# Side-chain changes in a minibinder against a Nocardia AMP-dependent synthetase/ligase

The target was an AMP-dependent synthetase/ligase domain-containing protein from Nocardia.

Target sequence: MERAVPEILSAVERHRLVDEWANGVELYDVPSVAMLIECGRRVPALRTAVRCGDHILTYAELYERLDGGVTGAAGPTLDDLARLLCDIAAAAEFGAVLAELGPAGTGLKPVAVAAAADDRRAVAADQRACSVDRAYGSPDVRLLATGWDTTDAAVELLAALADGATLVLATAAQRAEAAALAELIASTAPTHVVADAATLAGLAFLPSPALPSVRRWDVFGNDCPAALSELLRGLAPGSCAGFAYTTPQYAGVAARGPLDGSGRVRPIPGARLLVLDESLRLVPPGRSGRVYVGGSALALELDGHAEGFVDDPFAPGGRLVRTEVHGGWTADGWLLLDMIESAAAPAVSDQTGRSIPSDFAAGEGYAAA

Starting binder sequence: SDEEKRKEVKEEILAVFDRISKIFGVDPDDPEMKERMLKEIKEFNKDFEGFDELFEEAWDEFFNS

Backbone model:
Amino acid sequence: MERAVPEILSAVERHRLVDEWANGVELYDVPSVAMLIECGRRVPALRTAVRCGDHILTYAELYERLDGGVTGAAGPTLDDLARLLCDIAAAAEFGAVLAELGPAGTGLKPVAVAAAADDRRAVAADQRACSVDRAYGSPDVRLLATGWDTTDAAVELLAALADGATLVLATAAQRAEAAALAELIASTAPTHVVADAATLAGLAFLPSPALPSVRRWDVFGNDCPAALSELLRGLAPGSCAGFAYTTPQYAGVAARGPLDGSGRVRPIPGARLLVLDESLRLVPPGRSGRVYVGGSALALELDGHAEGFVDDPFAPGGRLVRTEVHGGWTADGWLLLDMIESAAAPAVSDQTGRSIPSDFAAGEGYAAA
Amino acid sequence: SDEEKRKEVKEEILAVFDRISKIFGVDPDDPEMKERMLKEIKEFNKDFEGFDELFEEAWDEFFNS
Repeated sequence: MERAVPEILSAVERHRLVDEWANGVELYDVPSVAMLIECGRRVPALRTAVRCGDHILTYAELYERLDGGVTGAAGPTLDDLARLLCDIAAAAEFGAVLAELGPAGTGLKPVAVAAAADDRRAVAADQRACSVDRAYGSPDVRLLATGWDTTDAAVELLAALADGATLVLATAAQRAEAAALAELIASTAPTHVVADAATLAGLAFLPSPALPSVRRWDVFGNDCPAALSELLRGLAPGSCAGFAYTTPQYAGVAARGPLDGSGRVRPIPGARLLVLDESLRLVPPGRSGRVYVGGSALALELDGHAEGFVDDPFAPGGRLVRTEVHGGWTADGWLLLDMIESAAAPAVSDQTGRSIPSDFAAGEGYAAA
Repeated sequence: SDEEKRKEVKEEILAVFDRISKIFGVDPDDPEMKERMLKEIKEFNKDFEGFDELFEEAWDEFFNS
């Protein structure tokens, strides 16, 4: 239900929506992509860096390929990692169209992995705890069961290189078939699994759920099914699971929240989330609007490929991308993804706070499908 | 024993039906979902003779009773 007269937010409400809730915590010392790639050069040369099906690259082989593809003195980039993933996955899949799976068109720029800072600290803490139970120097194994032709996949490879881990890429068949995915997890024993909700929900077909190597499940996307968390804890007792909101134009995770079906998230460090109406005005808490994403890992605009990118009307020089997701802020500062606006204001004007925010402006919104 | 094994497999099938119903919300009249459940659960029970019959028994018990 749209009102003809725009709602007016108080200065306090505006500050909360734009300056406090919208922004993840600022990180002081954010490593560059180049610095993170350099970490992997110190990893033992024969350690497996990437595996997809029968195709294995060691750290030495991976860096030989990266260096052989680099032009100029700048060194390898996130786009180079994405290209490498596409090449490996295409070789494993046999039918991939290699020229169309590279980083072309993404417009990625060198990006500090600030978006993964809290996740990286949690992973590092988990890795140290695991090393007490394993031989010192044993690598973490991270399994990626999302599409490998995405910026998220490139960010996952970058994270693996920075930590000296092995990245296992599930093939399309392994992602599509519950038995194949379970077999891959059992045989490679990953400590971390990254997948969308539908892929992990397929593990509900396991007759005896036992995937005990997994310590952390990252559920990527914008879908947070209520029962998935219980399934994952049954598969790996003692594991933790989190919901990780991603969008194609933001490198890596933009926001995180509990895997509890609510769909609530908060932006991670360096990320910015706003809920705006069609005129790019702030939508008050409790109302639904279009989710916009900005921040340090937002992709660059390219000629002819800047659809959805807008100037941030609340931060000079900033950029946002319009997502396909609707959501709304709760009164206590959580963003609810896929929030459907309540139809509970049917009769008289919304006598709750919706039509009269602190400056008596009526709220606006529309039901999302 | 064969009867003990059969009971164990049936209980596993019923547990899968319960988990999938909670996550996806199964429409028991949707033949594509039923076919997928048969295919996927059978992959974990390749050596069990008579799986299709046991699956149908469990299906009727879970969704039609």

All structures, and every judgement of whether a change strengthened, weakened or preserved binding, were computed rather than measured.

## Ile23Val and Glu40Leu

Valine in place of the binder's Ile23, with leucine in place of Glu40, appeared detrimental to predicted binding. In the parent, initially the starting design, Ile23 on the first helix rested against target Ala227 and Leu231, and Glu40 on the second against target Phe205. The variant could not be placed reliably. Valine may have been too short, but the two changes were not separated.

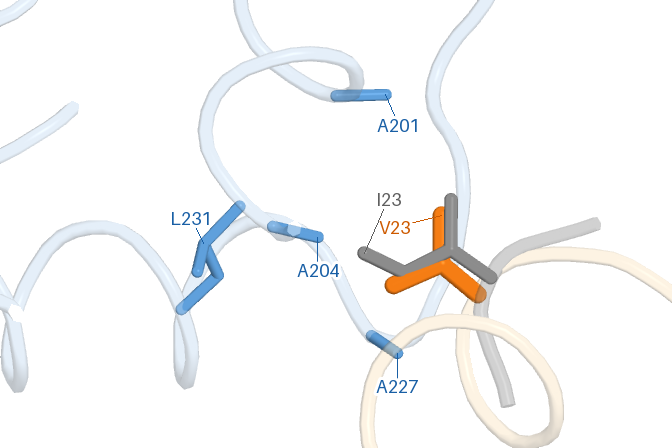
Valine in place of Ile23, overlaid on the parent's pose near target Ala227 and Leu231, with the old side chain gray, the new one orange and target residues blue. The close-ups each come from a single predicted structure, whose polar contacts are dashed; the text counts only contacts that most of the models share.

## Glu12Asp, Pro31Glu, Glu40Phe and Glu43Lys

A variant with aspartate in place of Glu12, glutamate in place of Pro31, phenylalanine in place of Glu40 and lysine in place of Glu43 was predicted to bind more loosely than the parent. The original glutamates had touched target Pro207, Phe205 and Ala179, respectively, while Pro31 made no lasting contact. No dependable pose emerged to show which change mattered.

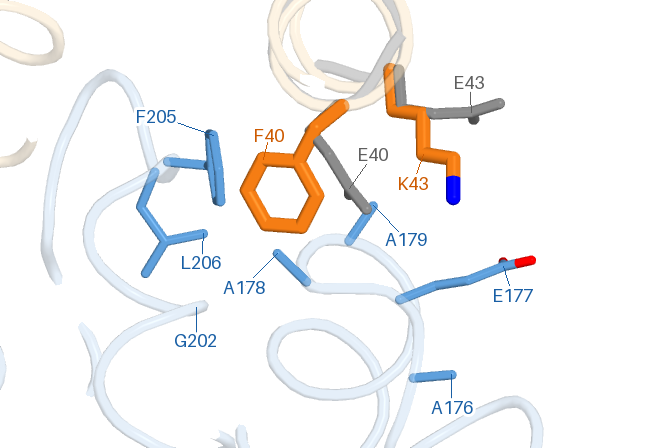
Phe40 and Lys43 overlaid on the parent's pose near target Glu177, Ala179 and Phe205.

## Glu40Phe

The complex with a binder bearing only phenylalanine in place of Glu40 was predicted to be looser than the parent's. An aromatic ring might have suited target Phe205, yet the binding mode became uncertain. It may have been hard to accommodate one helical turn from the binder's Phe44.

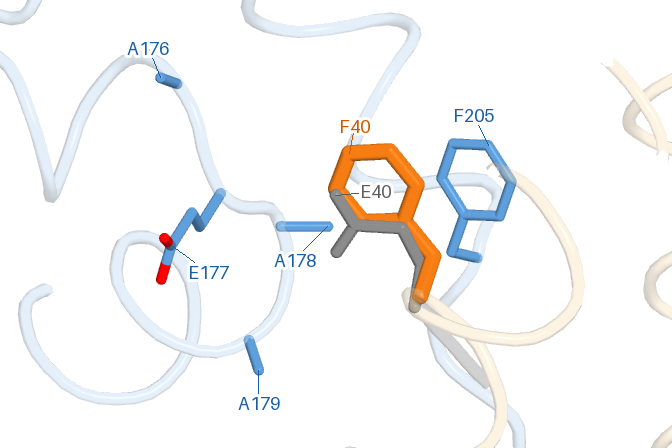
Phe40 overlaid on the parent's pose near target Glu177 and Phe205.

## Arg19Phe

With phenylalanine in place of Arg19, predicted affinity fell. This first-helix arginine had hydrogen-bonded to the target backbone at Ala204 and Leu206, where a helix gives way to a loop. A phenyl ring cannot donate such bonds, which plausibly explained why the variant found no convincing pose.

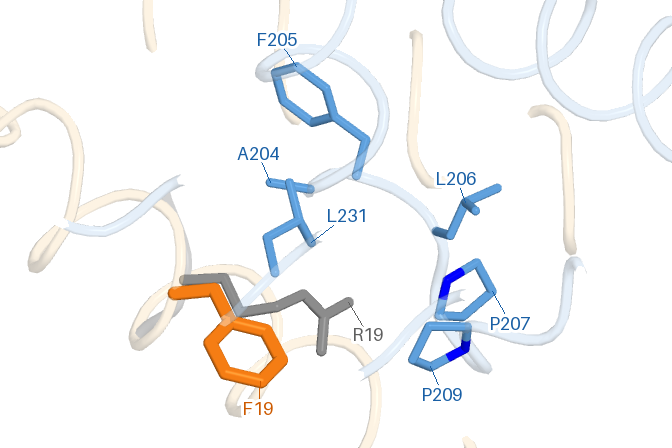
Phe19 overlaid on the parent's pose near target Ala204, Leu206 and Pro209.

## Phe24Tyr and Met37Ile

Tyrosine in place of Phe24, with isoleucine in place of Met37, appeared beneficial to predicted binding. Phe24 had simply leaned on target Ala201. Tyrosine kept that contact, reached target Phe205 and hydrogen-bonded to the backbone of target Ala201 and Gly202. On the second helix, Ile37 packed against target Phe205, which methionine had only grazed.

Elsewhere, binder Lys22 gained a salt bridge to target Glu230, binder Glu12 a hydrogen bond to target Ser208, and binder Ile23 a contact with target Ala201. Either change could have contributed, and both entered the new parent.

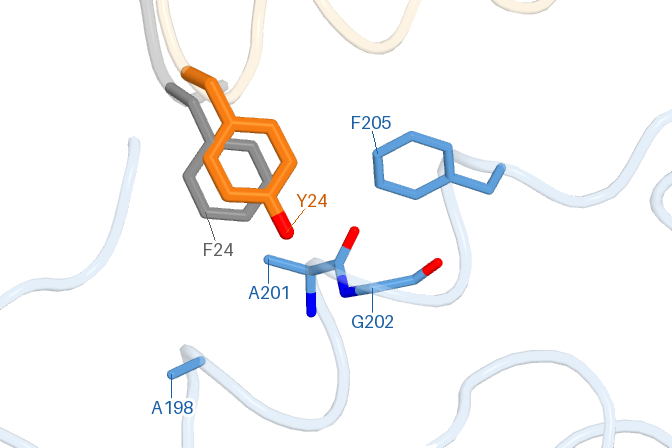
Tyrosine in place of Phe24, near target Ala201, Gly202 and Phe205.

## Ile23Phe and Tyr24Val

Phenylalanine in place of Ile23, with valine in place of Tyr24, gave a variant predicted to be much looser than the parent. Ile23 had nestled among target Ala201, Pro225, Ala227, Leu228 and Leu231, where a rigid ring may not have fitted. Valine also lacked the reach and hydroxyl of Tyr24. No reliable pose was obtained.

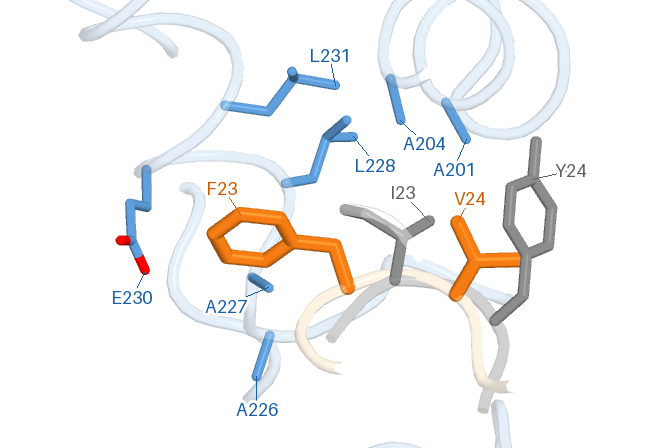
Phe23 and Val24 overlaid on the parent's pose near target Ala201, Ala227 and Leu231.

## Glu12Ile, Ile23Glu, Tyr24Val and Phe44Tyr

The complex with isoleucine in place of binder Glu12, glutamate in place of Ile23, valine in place of Tyr24 and tyrosine in place of Phe44 was predicted to be far looser than the parent's. These changes removed the hydrogen-bonding groups at positions 12 and 24 and put a charge where Ile23 had met nonpolar surface. They also added a hydroxyl to the ring lying against target Ala179 and Phe205 to Pro207. Without a trustworthy pose, these possible costs could not be distinguished.

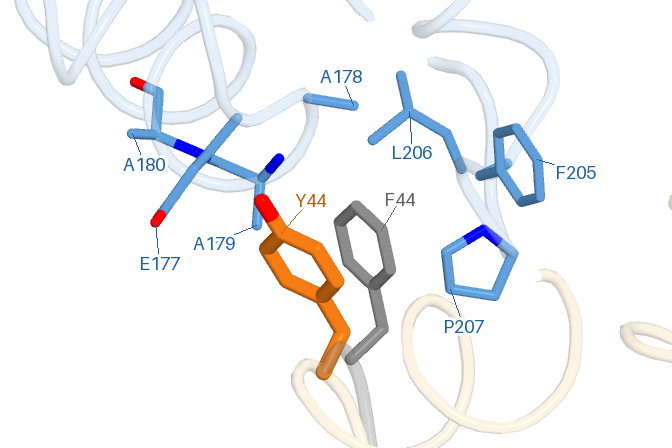
Tyr44 overlaid on the parent's pose near target Ala179, Leu206 and Pro207.

## Glu12Lys, Arg19Trp, Ile20Tyr and Lys22Val

With lysine in place of Glu12, tryptophan in place of Arg19, tyrosine in place of Ile20 and valine in place of Lys22, predicted affinity fell sharply. The binder gave up the arginine that bonded to the target backbone and the lysine that paired with target Glu230. Charge was also reversed beside target Ser208, and bulk added beside target Phe205. Any of these could have left the pose unresolved.

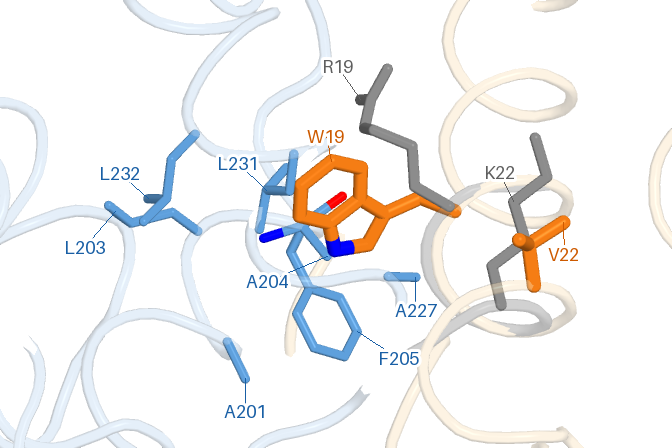
Trp19 and Val22 overlaid on the parent's pose near target Ala204, Ala227 and Leu231.

## Ile20Val, Glu40Phe, Glu43Lys and Phe44Asn

Valine in place of Ile20, phenylalanine in place of Glu40, lysine in place of Glu43 and asparagine in place of Phe44 together appeared detrimental to predicted binding. Val20 added a contact with target Ala204 and Phe40 lay against target Phe205, but Lys43 found no stable partner. Asn44 only brushed target Leu206 and Pro207, so losing the broad nonpolar contact of Phe44 was a plausible cost.

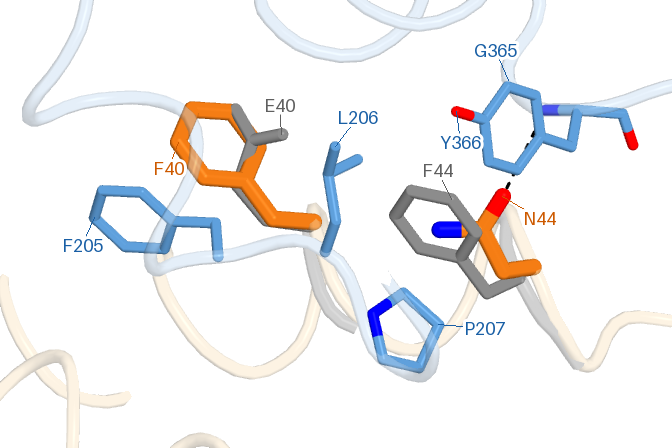
Asn44 and Phe40 near target Phe205, Leu206 and Pro207, with the parent overlaid on the new pose.

## Ile20Val

Valine in place of Ile20, on its own, was predicted to bind more tightly than the parent. Isoleucine had contacted target Phe205, whereas valine touched both it and target Ala204, and binder Met33 now reached target Phe205 too. The smaller side chain may have let the first helix settle closer. This variant became the parent, and it implicated the second-helix changes in the preceding decline.

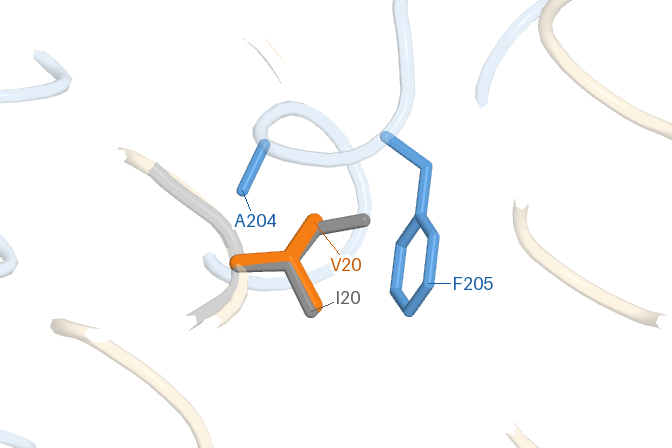
Valine in place of Ile20, near target Ala204 and Phe205.

## Glu12Ile, Val16Leu, Arg36Met and Ile37Phe

The complex with isoleucine in place of binder Glu12, leucine in place of Val16, methionine in place of Arg36 and phenylalanine in place of Ile37 was predicted to be much looser than the parent's. Glu12 and Val16 had touched target Pro207, while Val16, Arg36 and Ile37 surrounded target Phe205. Enlarging positions 16 and 37 may have crowded that ring, although the pose was too uncertain to tell.

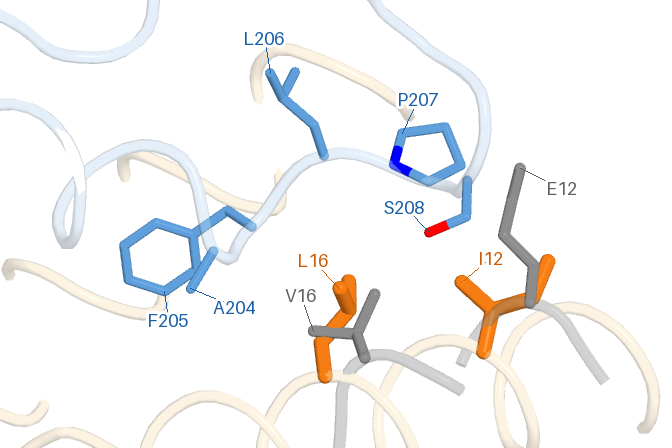
Leu16 and Ile12 near target Phe205, Pro207 and Ser208.

## Glu40Phe with Tyr24, Ile37 and Val20

With phenylalanine in place of Glu40 in the current parent, predicted affinity fell steeply. Glu40 had touched target Phe205 but also lay near the like-charged target Glu177, so removing its charge might have helped. Instead, the binder again lacked a credible pose, consistent with Phe40 being poorly accommodated alongside its own Phe44.

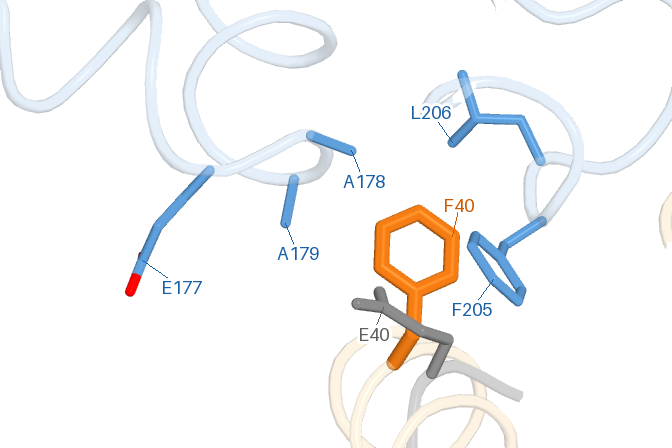
Phenylalanine in place of Glu40, near target Glu177, Ala179 and Phe205.

## Glu40Phe, Glu43Lys, Phe44Asn and Asn45Tyr

Phenylalanine in place of Glu40, lysine in place of Glu43, asparagine in place of Phe44 and tyrosine in place of Asn45 together appeared beneficial to predicted binding. Phe40 packed against target Phe205, and Lys43 formed a salt bridge with target Glu177. Asn44 hydrogen-bonded to the backbone of target Phe205 and touched target Pro207. Tyr45, in the loop after the second helix, also met that proline, whereas Asn45 had made no lasting contact.

The binder shifted, bringing its Tyr24 against target Ile356 and Phe360. Its Val16 left target Pro207, and its Met33 and Arg36 left target Phe205. Only Tyr45 distinguished this sequence from the earlier Asn44 variant, so the tyrosine made the difference in this background, perhaps by replacing packing lost with Phe44. All four changes were carried forward.

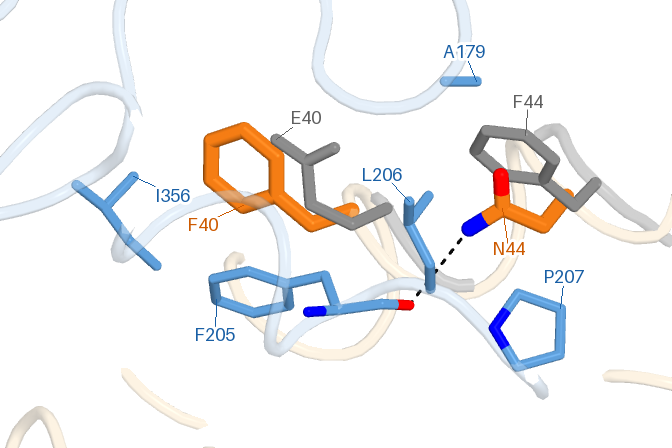
Phe40 and Asn44 near target Phe205, Leu206 and Pro207, with the parent overlaid on the new pose.

## Arg19Leu, Val20Met, Ile23Val and Tyr24Lys

A variant with leucine in place of Arg19, methionine in place of Val20, valine in place of Ile23 and lysine in place of Tyr24 was predicted to be far looser than the parent. No secure pose was found. Losing the backbone bonds of Arg19 and the ring of Tyr24, while resizing two nonpolar contacts, probably disrupted the first helix's fit.

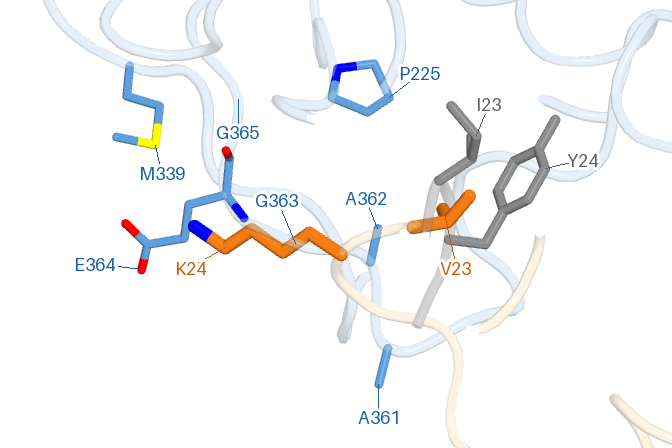
Lys24 and Val23 overlaid on the parent's pose, with target Pro225, Met339 and Ala361 to Gly365.

## Pro31Glu and Ile41Leu

The complex with glutamate in place of binder Pro31 and leucine in place of Ile41 was predicted to be looser than the parent's. Position 31 still made no steady contact. Ile41 had grazed target Phe205, whereas leucine packed against target Pro207, and the binder moved. Its Val16 and Met33 regained contacts, and its Glu12 exchanged target Pro207 for a hydrogen bond to target Ser208. However, its Tyr24 left target Ile356 and Phe360, which may have outweighed those gains.

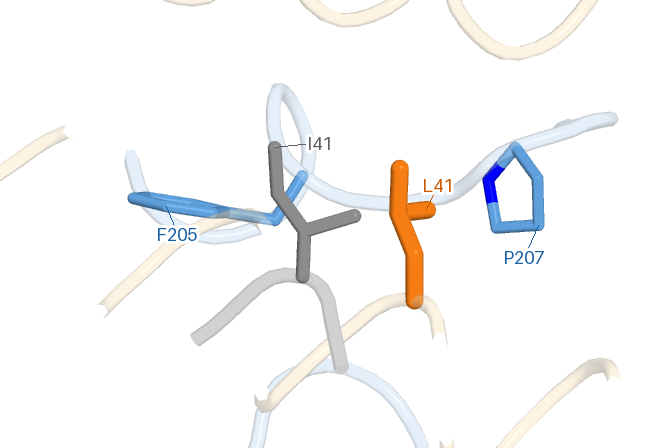
Leucine in place of Ile41, near target Phe205 and Pro207.

## Tyr24Glu

With glutamate in place of Tyr24, predicted affinity fell sharply. Tyrosine had hydrogen-bonded to the backbone of target Ala201 and packed among target Ala201, Phe205, Ile356, Pro357 and Phe360. In a shifted pose, glutamate retained only target Phe205. A carboxylate could neither donate that bond nor replace the ring, suggesting that this nonpolar site suited an aromatic side chain.

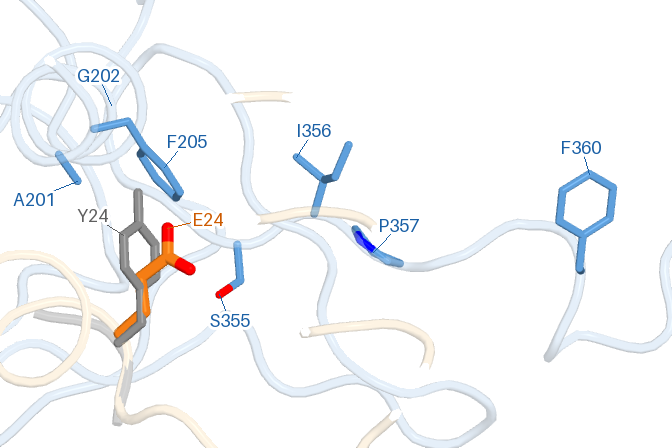
Glutamate in place of Tyr24, near target Ala201, Phe205, Ile356 and Phe360.

## Tyr45Trp

Tryptophan in place of Tyr45 appeared inconsequential for predicted binding. Both rings lay against target Pro207, and the larger one found no additional partner. An aromatic face seemed sufficient, and tyrosine was retained.

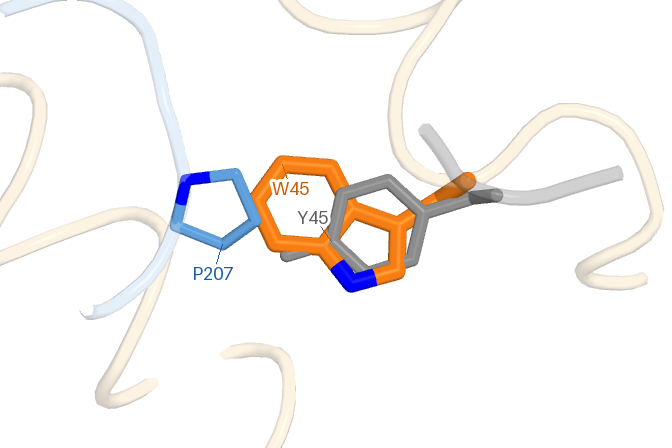
Tryptophan in place of Tyr45, beside target Pro207.

## Final design

The best design carried Val20, Tyr24, Ile37, Phe40, Lys43, Asn44 and Tyr45. It had a confidently modelled interface and was predicted to bind far better than the starting binder.

Final binder sequence: SDEEKRKEVKEEILAVFDRVSKIYGVDPDDPEMKERILKFIKKNYKDFEGFDELFEEAWDEFFNS

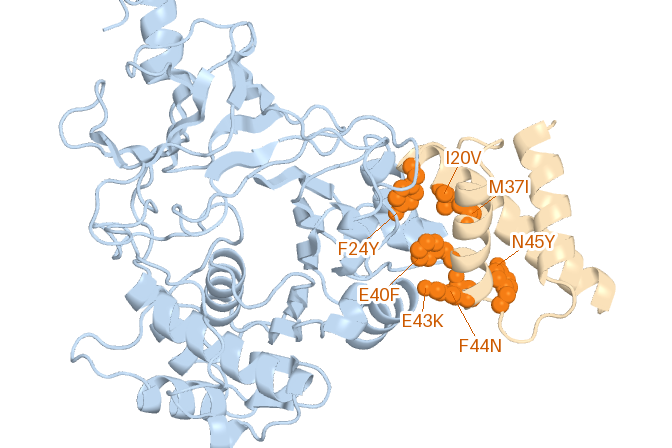
The final complex, with the target pale blue, the binder pale orange and side chains differing from the start as orange spheres.

## What the predictions favored

The predictions favored nonpolar packing around target Phe205, supported by hydrogen bonds to the nearby backbone. On the binder's first helix, this meant small valines at 16 and 20, arginine at 19 for the backbone of target Ala204 and Leu206, and isoleucine at 23 for the patch around target Leu231. Tyrosine at 24 combined a backbone bond with packing against target Ile356, Pro357 and Phe360, the last also touched by binder Ile37.

Further along the binder, Phe40 covered target Phe205, Asn44 bonded to its backbone, and tyrosine or tryptophan at 45 covered target Pro207. Lysines at 22 and 43 complemented target Glu230 and Glu177, though neither was tested alone.

The predictions argued against replacing binder Arg19 with a nonpolar residue, putting glutamate at 24, or introducing Phe40 while Phe44 remained. Bulkier residues at 16, 20, 23 and 37 were also disfavored, but only in combinations. The second-helix changes at 40, 43 and 44 were favored only as a set with an aromatic residue at 45.